# Designing a minibinder for TIC 32

The target is the chloroplastic-like short-chain dehydrogenase TIC 32 from rosids, possibly just one domain of it.

Target sequence: EVTQGIDGTGFTAIVTGASSGIGAETTRVLALRGVHVIMAVRNVDAGRSVKEAILKELPSAKIDVMELDLSSMASVRKFVLDYQSSALPLNLLM

Starting binder: SSKYRIVALPLGENGTIYAYAGEDGALISTDSTTDPRLRRLTREYIDKIKKAVDEGDDEKVRKLFEEYEKKILPLFLKILKEQ

A model of the two together, with the target as the first chain:
């Protein structure tokens, strides 16, 4: 459910470490407010599992999963290039 | 020396991503469409983190990441509420 008085439609956020713990909860909070969340995760399958759990609660949530390994400079560079190619805005990065 | 490698990755009109690559790394971004309050807070933390990395103080770097996350999310939500 979108919280009354808070509308994040048109905003895009990247959440790193989004497949567990605080990252997953941050994703849920932002998605609840209509923010388009890009879950940047090392384990894409784990990210997709979290995404599906959120969608069961919030069917209209906008969530995508992208691979990111913060210990790999090659992964970081690829992630940024892919994001740049997506032409999505970037309003928050966590 | 710090365990974090720093690289700045331009996103054109969306600003710049500062990647602090490492085992517990982080990304911090100066986005181009953000409220001045978000931009100011983000710049403050980018400057503090760069200094901590230069000093090799990895524990301070980690602490600053955590402080930033605790501050930026509530501020972002406040800004959404105001629109």
């Amino acid at each position: 459910e979108v919280t009354q008085g808070i509308d994040g439609t048109g905003f895009t956020a990247i959440v790193t470490g989004a497949s567990s713990g605080i990252g997953a909860e941050t994703t849920r909070v932002l998605a609840l407010r209509g923010v388009h969340v890009i879950m940047a995760v090392r384990n894409v399958d784990a990210g997709r599992s979290v995404k599906e759990a959120i969608l069961k609660e919030l069917p209209s949530a906008k969530i995508d999963v992208m691979e990111l390994d913060l210990s790999s400079m090659a992964s970081v560079r690829k992630f940024v290039l892919d994001y740049q190619s997506s032409a999505l805005p970037l309003n928050l990065l966590m | 020396s710090s365990k974090y490698r720093i690289v700045a990755l331009p996103l054109g009109e969306n600003g710049t991503i500062y990647a602090y690559a490492g085992e517990d790394g982080a990304l911090i971004s100066t986005d181009s469409t953000t409220d001045p309050r978000l931009r100011r807070l983000t710049r403050e933390y980018i400057d503090k983190i760069k200094k901590a990395v230069d000093e090799g103080d990895d524990e301070k770097v980690r602490k600053l990441f955590e402080e930033y996350e605790k501050k930026i999310l509530p501020l972002f939500l406040k800004i959404l509420k105001e629109q």

All structures and effects on binding are computed predictions, untested by experiment.

## The helices and neighboring strands

How does E69→R, in the binder's helix 2, stack up against the starting design? Predicted binding is roughly level, so the mutation is dropped. Either side chain rests against target M94, which suggests that this contact cares little about charge. Binder L9 also picks up target R77, with no evident benefit.

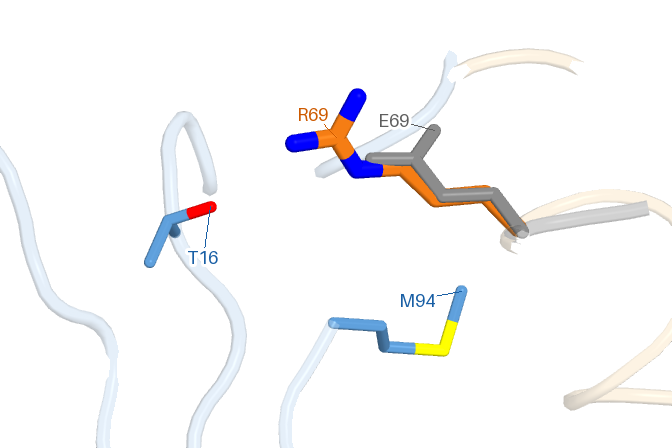
E69→R beside target T16 and M94, with the old side chain gray, the new one orange and target residues blue. Throughout, dashed lines are the polar contacts of just the one model drawn; the text counts only contacts that most of the models share.

Does L38→Q, in helix 1, weaken binding? No, modeled binding looks unaffected. Leucine only grazes target N91, whereas glutamine hydrogen-bonds to its backbone. The bond may merely repay the cost of taking the amide out of water. L38 stays.

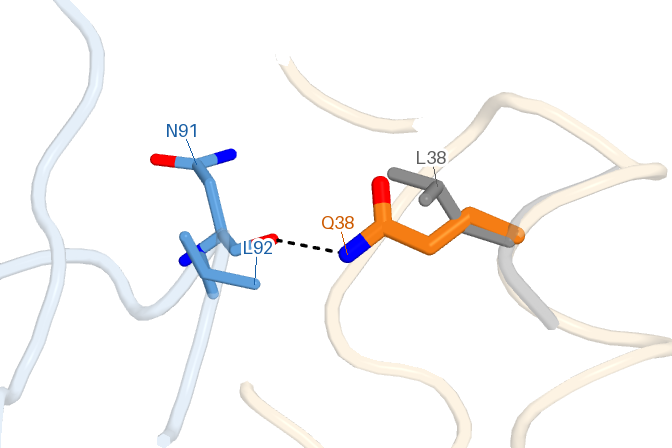
L38→Q with target N91 and L92.

Is A19→I in strand 2, with L27→K in strand 3, a gain, a loss or neutral? It is a predicted loss, and neither is kept. Isoleucine reaches target V76 better than alanine does, but lysine gives up leucine's contacts with target T16, L68, L70, F79 and L93. A charge probably suits this largely nonpolar patch poorly, though the trial cannot separate the mutations.

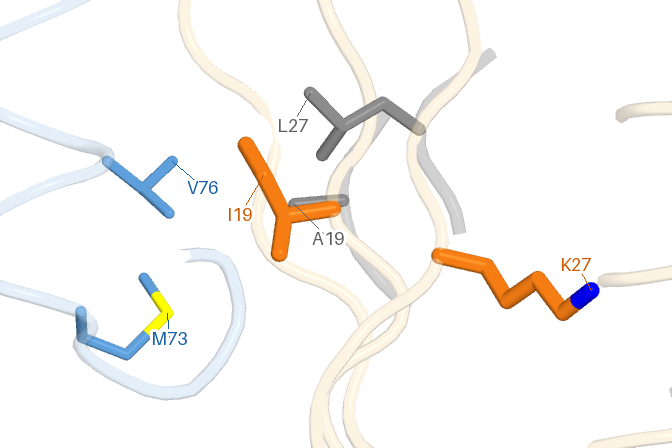
L27→K and A19→I near target M73 and V76, with the old binder laid onto the new pose.

How does F76→T, in helix 2, compare in affinity with the starting design? It is predicted to fall far short, so F76 stays. The ring nestles among target F11, L30, V35, N91 and L92, while threonine reaches only L92. The small polar side chain likely leaves a hydrophobic pocket underfilled.

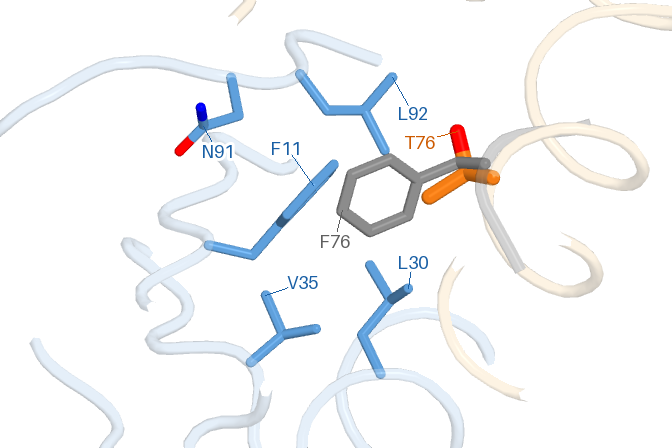
F76→T among target F11, L30, V35, N91 and L92.

Where does I6→F in strand 1, together with E69→R, stand against the starting design? It comes out ahead in predicted binding and becomes the best design so far. Binder R69 keeps the contact with target M94 and now hydrogen-bonds to target T16. Position 6 has no lasting target contact before or after. Since E69→R alone is neutral, F6 may help indirectly or in combination, but the contacts do not show how.

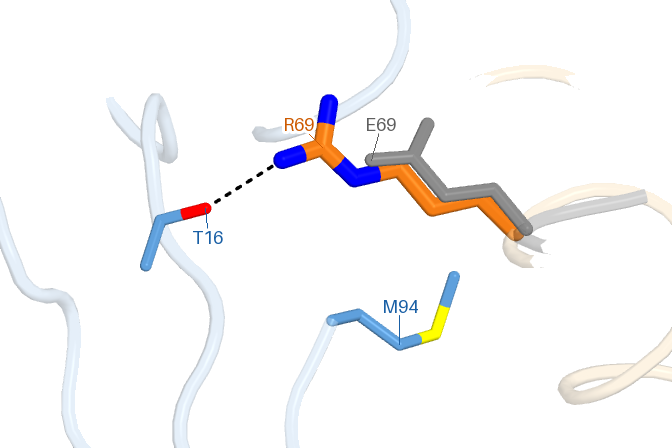
E69→R with target T16 and M94.

Does pairing I17→A in strand 2 with L73→N in helix 2 weaken binding? Yes, severely in the prediction, and both are discarded. Beforehand, I17 touches target L93, and L73 lies against target T26, L30 and M94. The variant cannot be placed reliably, so its contacts are unknown. Losing nonpolar bulk at both sites is a plausible cause.

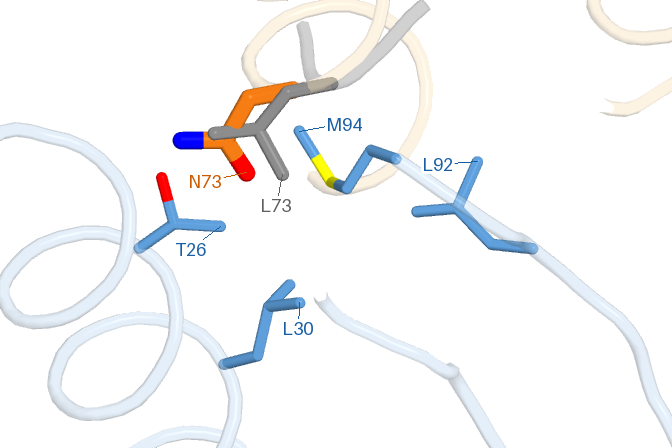
L73→N with target T26, L30, L92 and M94.

## Around the sheet and the loop before strand 3

Would you call D31→N, in strand 3, a gain, a loss or neutral? It is a computed gain and is carried forward. Aspartate brushes target L90 and N91, asparagine brushes only L90, and binder Y4 gains contact with target M73. Removing a charge beside a nonpolar residue may help, but these light contacts explain little.

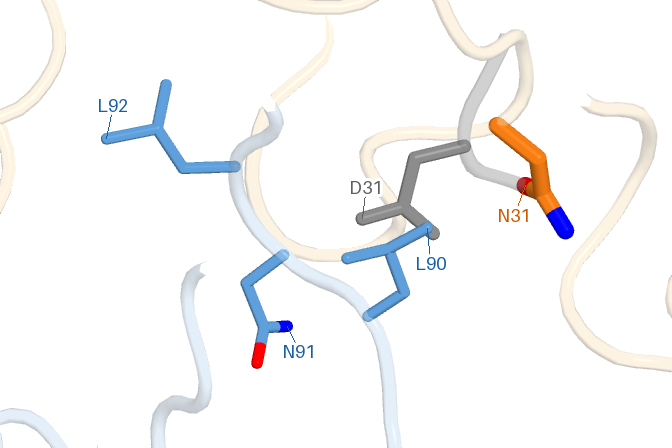
D31→N near target L90, N91 and L92.

How does the loop mutation D24→L compare with the best design so far? Its expected affinity is a close match, and D24 stays. Neither side chain holds on to the target, so the added hydrophobic surface has no partner. Binder Y4 leaves target M73, and binder G22 loses its backbone hydrogen bond to target L70, at no apparent cost.

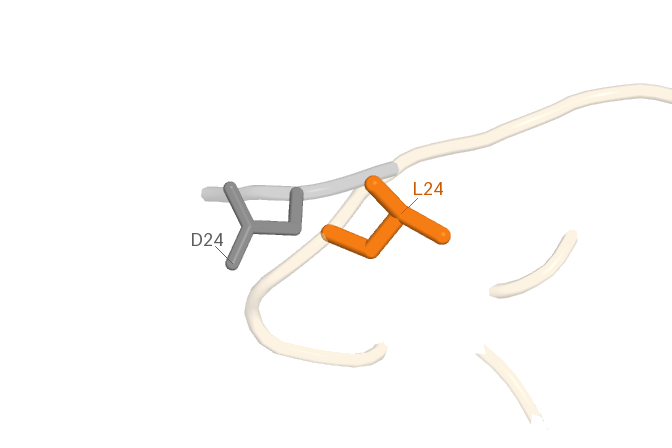
D24→L, with no target residue close enough to draw.

How does D24→L fare when joined by V7→E in strand 1? Predicted binding is about level, and neither is adopted. L24 again finds no partner. Glutamate preserves valine's contact with target M73 and forms a salt bridge to target R77. However, binder L9 loses target R77 and binder I17 loses target V80, perhaps offsetting the new attraction.

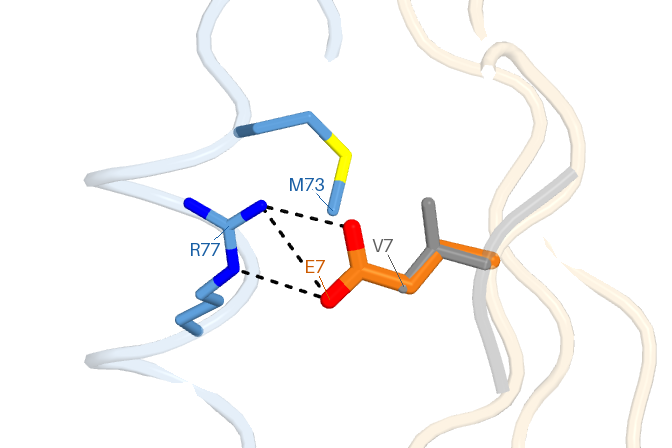
V7→E with target M73 and R77.

Do L27→F in strand 3 and L80→Q in helix 2 together weaken binding? Yes, the modeled loss is large, and both are dropped. L27 sits against target L70 and L93, while phenylalanine finds no stable contact. Q80 retains target F11 and hydrogen-bonds to the backbone of target R33, but loses target G8. Binder K81 also comes near the like-charged R33. Lost packing and repulsion could both contribute.

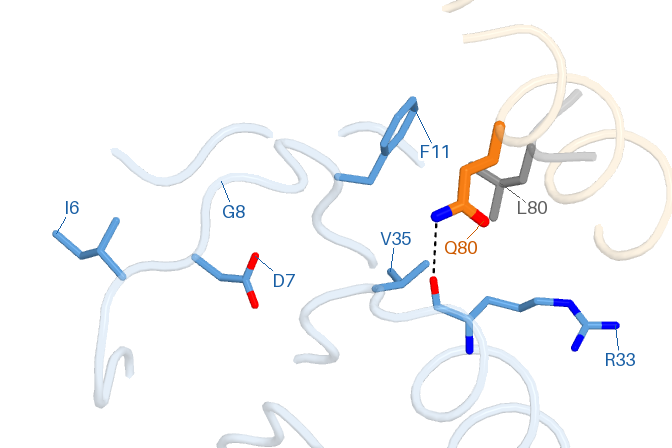
L80→Q with target I6, D7, G8, F11, R33 and V35.

Does G25→P in the loop, with S29→G in strand 3, count as a gain, a loss or neutral? It is a predicted gain, and both join the best design so far. Proline settles onto target L70, which glycine only skims, while G29 loosens serine's contact with target L93. Binder L11 gains target L90 and binder A19 gains target M73, although other contacts lapse, including the backbone bond to target L70. Proline may also stiffen the loop, but neither mutation is tested alone.

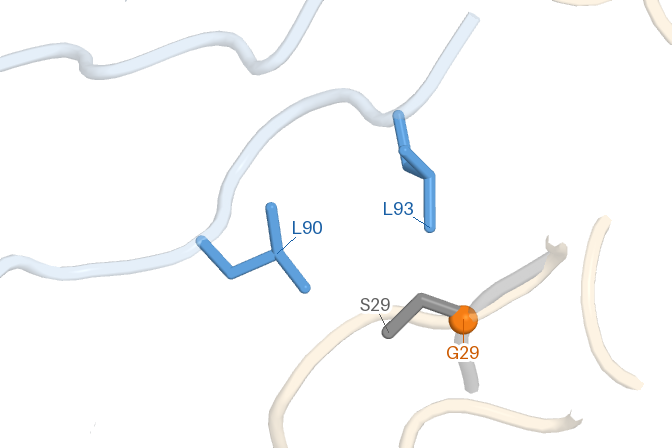
S29→G near target L90 and L93.

## Helix 2 and the sheet

How does I72→M with F76→L, both in helix 2, compare with the best design so far? Its predicted affinity is far lower, and the pair is rejected. Methionine keeps isoleucine's contact with target L92. L76 holds target F11, L30 and L92 but loses the ring's reach to V35 and N91. Hydrophobicity alone may be insufficient here, although M72 could share the blame.

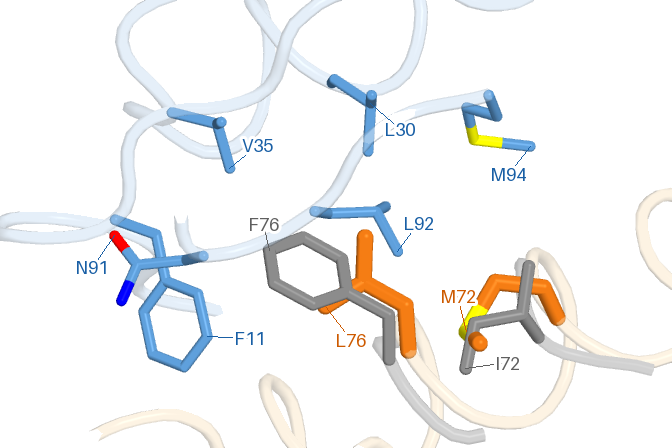
F76→L and I72→M with target F11, L30, V35, N91, L92 and M94.

How does I28→L, in strand 3, stack up? It lands far behind in computed binding, so I28 stays. Both isomers make only glancing contact with target L93, and the contacts do not explain the drop. One possibility is that isoleucine, branched next to the backbone, supports the strand better.

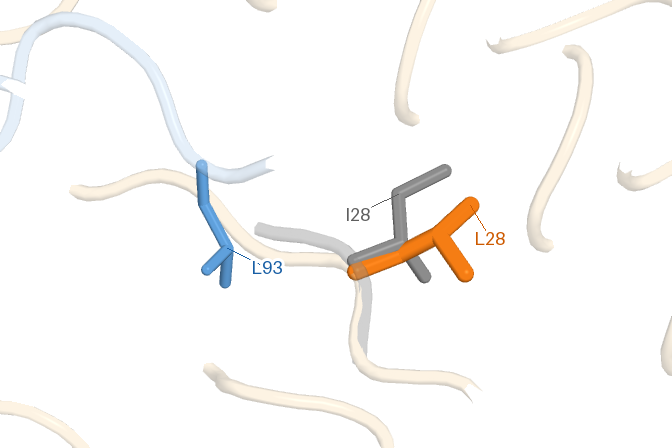
I28→L beside target L93.

Is binding weakened by A26→Y in strand 3 combined with F76→L? Yes, it is predicted to be much weaker, and neither is kept. Originally A26 lightly touches target L70, and F76 fills the pocket by target F11 and L30. No dependable bound arrangement emerges for the variant. F76→L also features in an earlier large loss, which casts suspicion on it without clearing the bulky tyrosine.

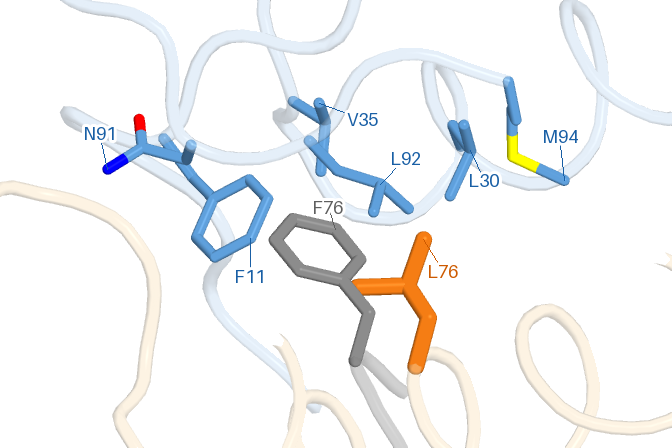
F76→L with target F11, L30, V35, N91, L92 and M94.

Is L9→F in strand 1, with L77→I in helix 2, a gain, a loss or neutral? The prediction is neutral, and both leucines stay. F9 adds target M73 and V76 to the existing contacts with target R77 and V80. I77 loses target V29 and only skims target L30 and R33. Better packing on the sheet may be canceled by looser packing along the helix.

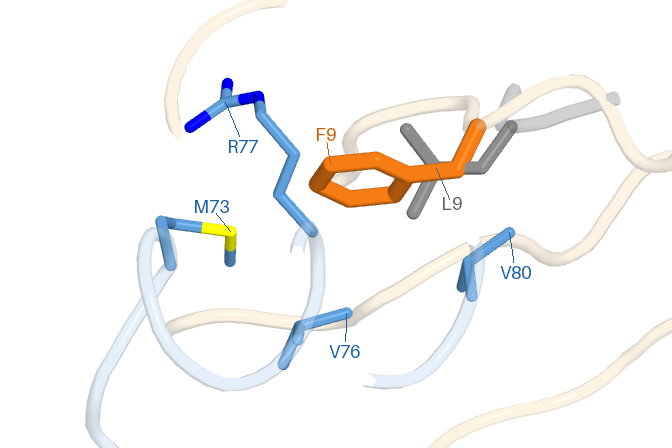
L9→F with target M73, V76, R77 and V80.

How does T30→F in strand 3, with F76→Y, compare with the best design so far? It falls far short in modeled affinity and is set aside. Position 30 only grazes target L90 either way. Y76 keeps most of phenylalanine's partners but loses target V35, and new hydrogen bonds from binder T33 to target L90 and N91 do not compensate. The pocket may tolerate a hydroxyl poorly, though F30 could also matter.

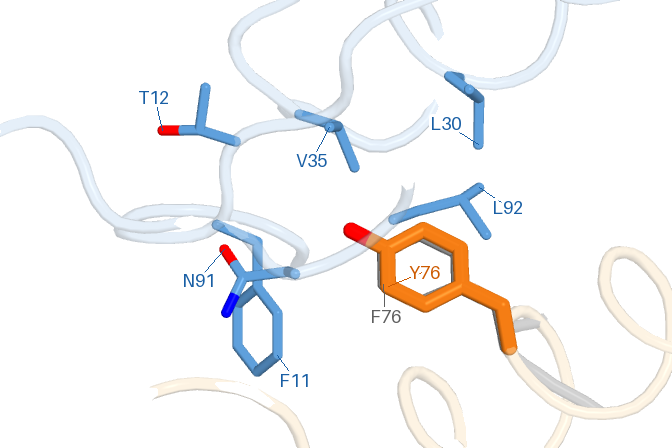
F76→Y with target F11, T12, L30, V35, N91 and L92.

## The loops flanking strand 3

Where does T34→M stand against the best design so far? It is far behind in predicted binding, so T34 stays. Threonine hydrogen-bonds to target N91 and the backbone of target L90. Methionine lies against target L90, N91 and L92 but makes neither bond. Those polar links appear to matter more than added packing, even though binder T33 takes up a bond to L90.

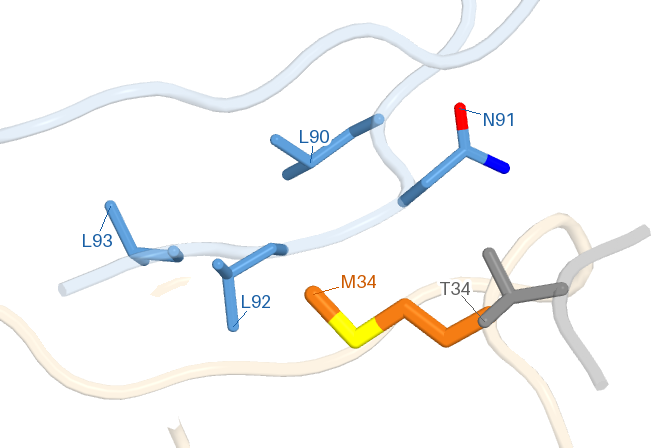
T34→M with target L90, N91, L92 and L93.

Does T34→W with I72→M weaken binding? Yes, by a wide computed margin, and neither is retained. Tryptophan leans on target F11 and N91 but forfeits threonine's hydrogen bonds, while position 72 still meets target L92. As with T34→M, binder I17 also loses target V80, suggesting that bulk in this loop may disturb the wider fit.

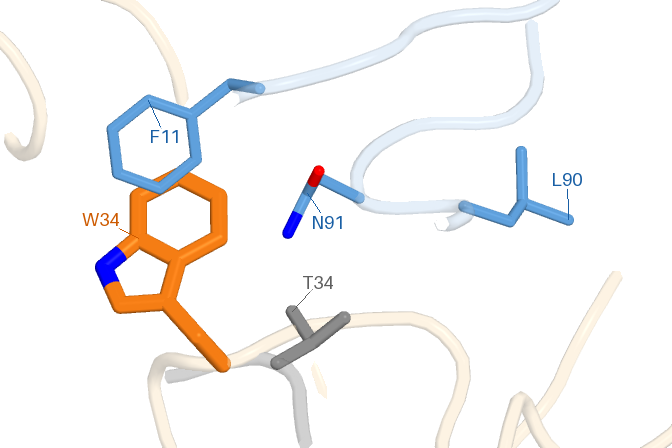
T34→W with target F11, L90 and N91.

Is P25→Y with L27→E a gain, a loss or neutral? It is a large predicted loss, and both are discarded. P25 and L27 cover target L70, with L27 also reaching target L93. The variant's placement is too uncertain to read new contacts. A carboxylate facing these leucines is probably costly, and losing proline may add to the damage.

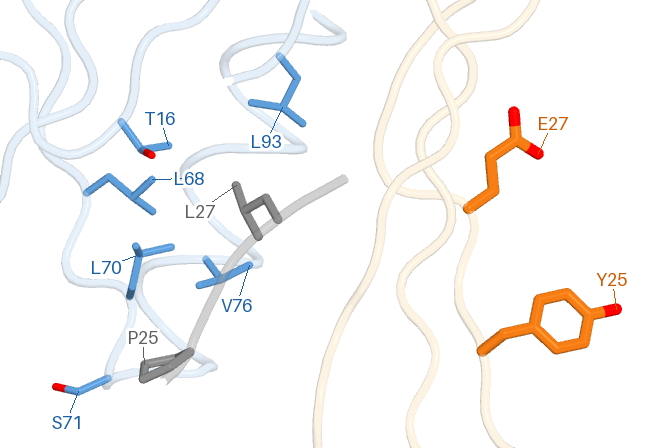
L27→E and P25→Y near target T16, L68, L70, S71, V76 and L93, with the variant laid onto the earlier design's pose.

## The whole interface

The overall best design carries I6→F, G25→P, S29→G, D31→N and E69→R. It is predicted to bind far better than the starting design, with a confidently modeled interface.

Final binder: SSKYRFVALPLGENGTIYAYAGEDPALIGTNSTTDPRLRRLTREYIDKIKKAVDEGDDEKVRKLFEEYRKKILPLFLKILKEQ

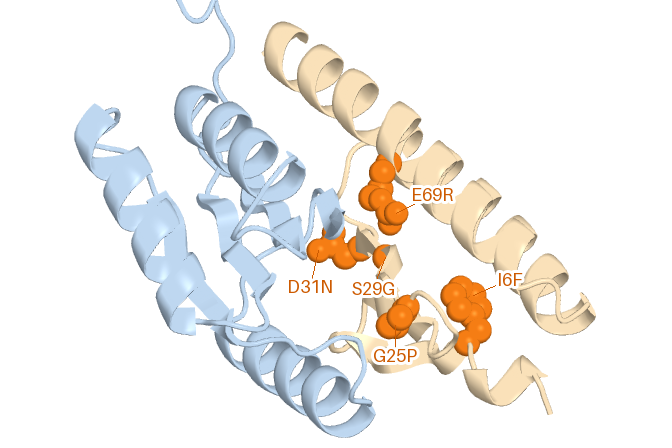
The final complex, with the target pale blue, the binder pale orange and side chains that differ from the start as orange spheres.

The predictions favor a closely fitted, mostly nonpolar binder surface. On helix 2, they favor phenylalanine at 76 for the pocket formed by target F11, L30, V35, N91 and L92, flanked by the binder's aliphatic I72, L73, L77 and L80. On the sheet, they favor leucine at 27 against target L70 and L93, with nonpolar residues at 9, 11 and 17 covering the area around target V80 and L90. Binder T34 supplies a small polar anchor to target L90 and N91, and isoleucine is preferred to leucine at 28 despite little contact.

The predicted gains come from around this core: neutral N31, P25 paired with G29, and F6 paired with R69. The models argue against threonine at 76 and bulky nonpolar residues at 34. On the less direct evidence of paired mutations, they also discourage leucine or tyrosine at 76, a charge or an aromatic ring at 27, and polar replacements at 73 and 80. An extra hydrogen bond or salt bridge does not by itself promise better predicted binding, especially when existing packing is lost.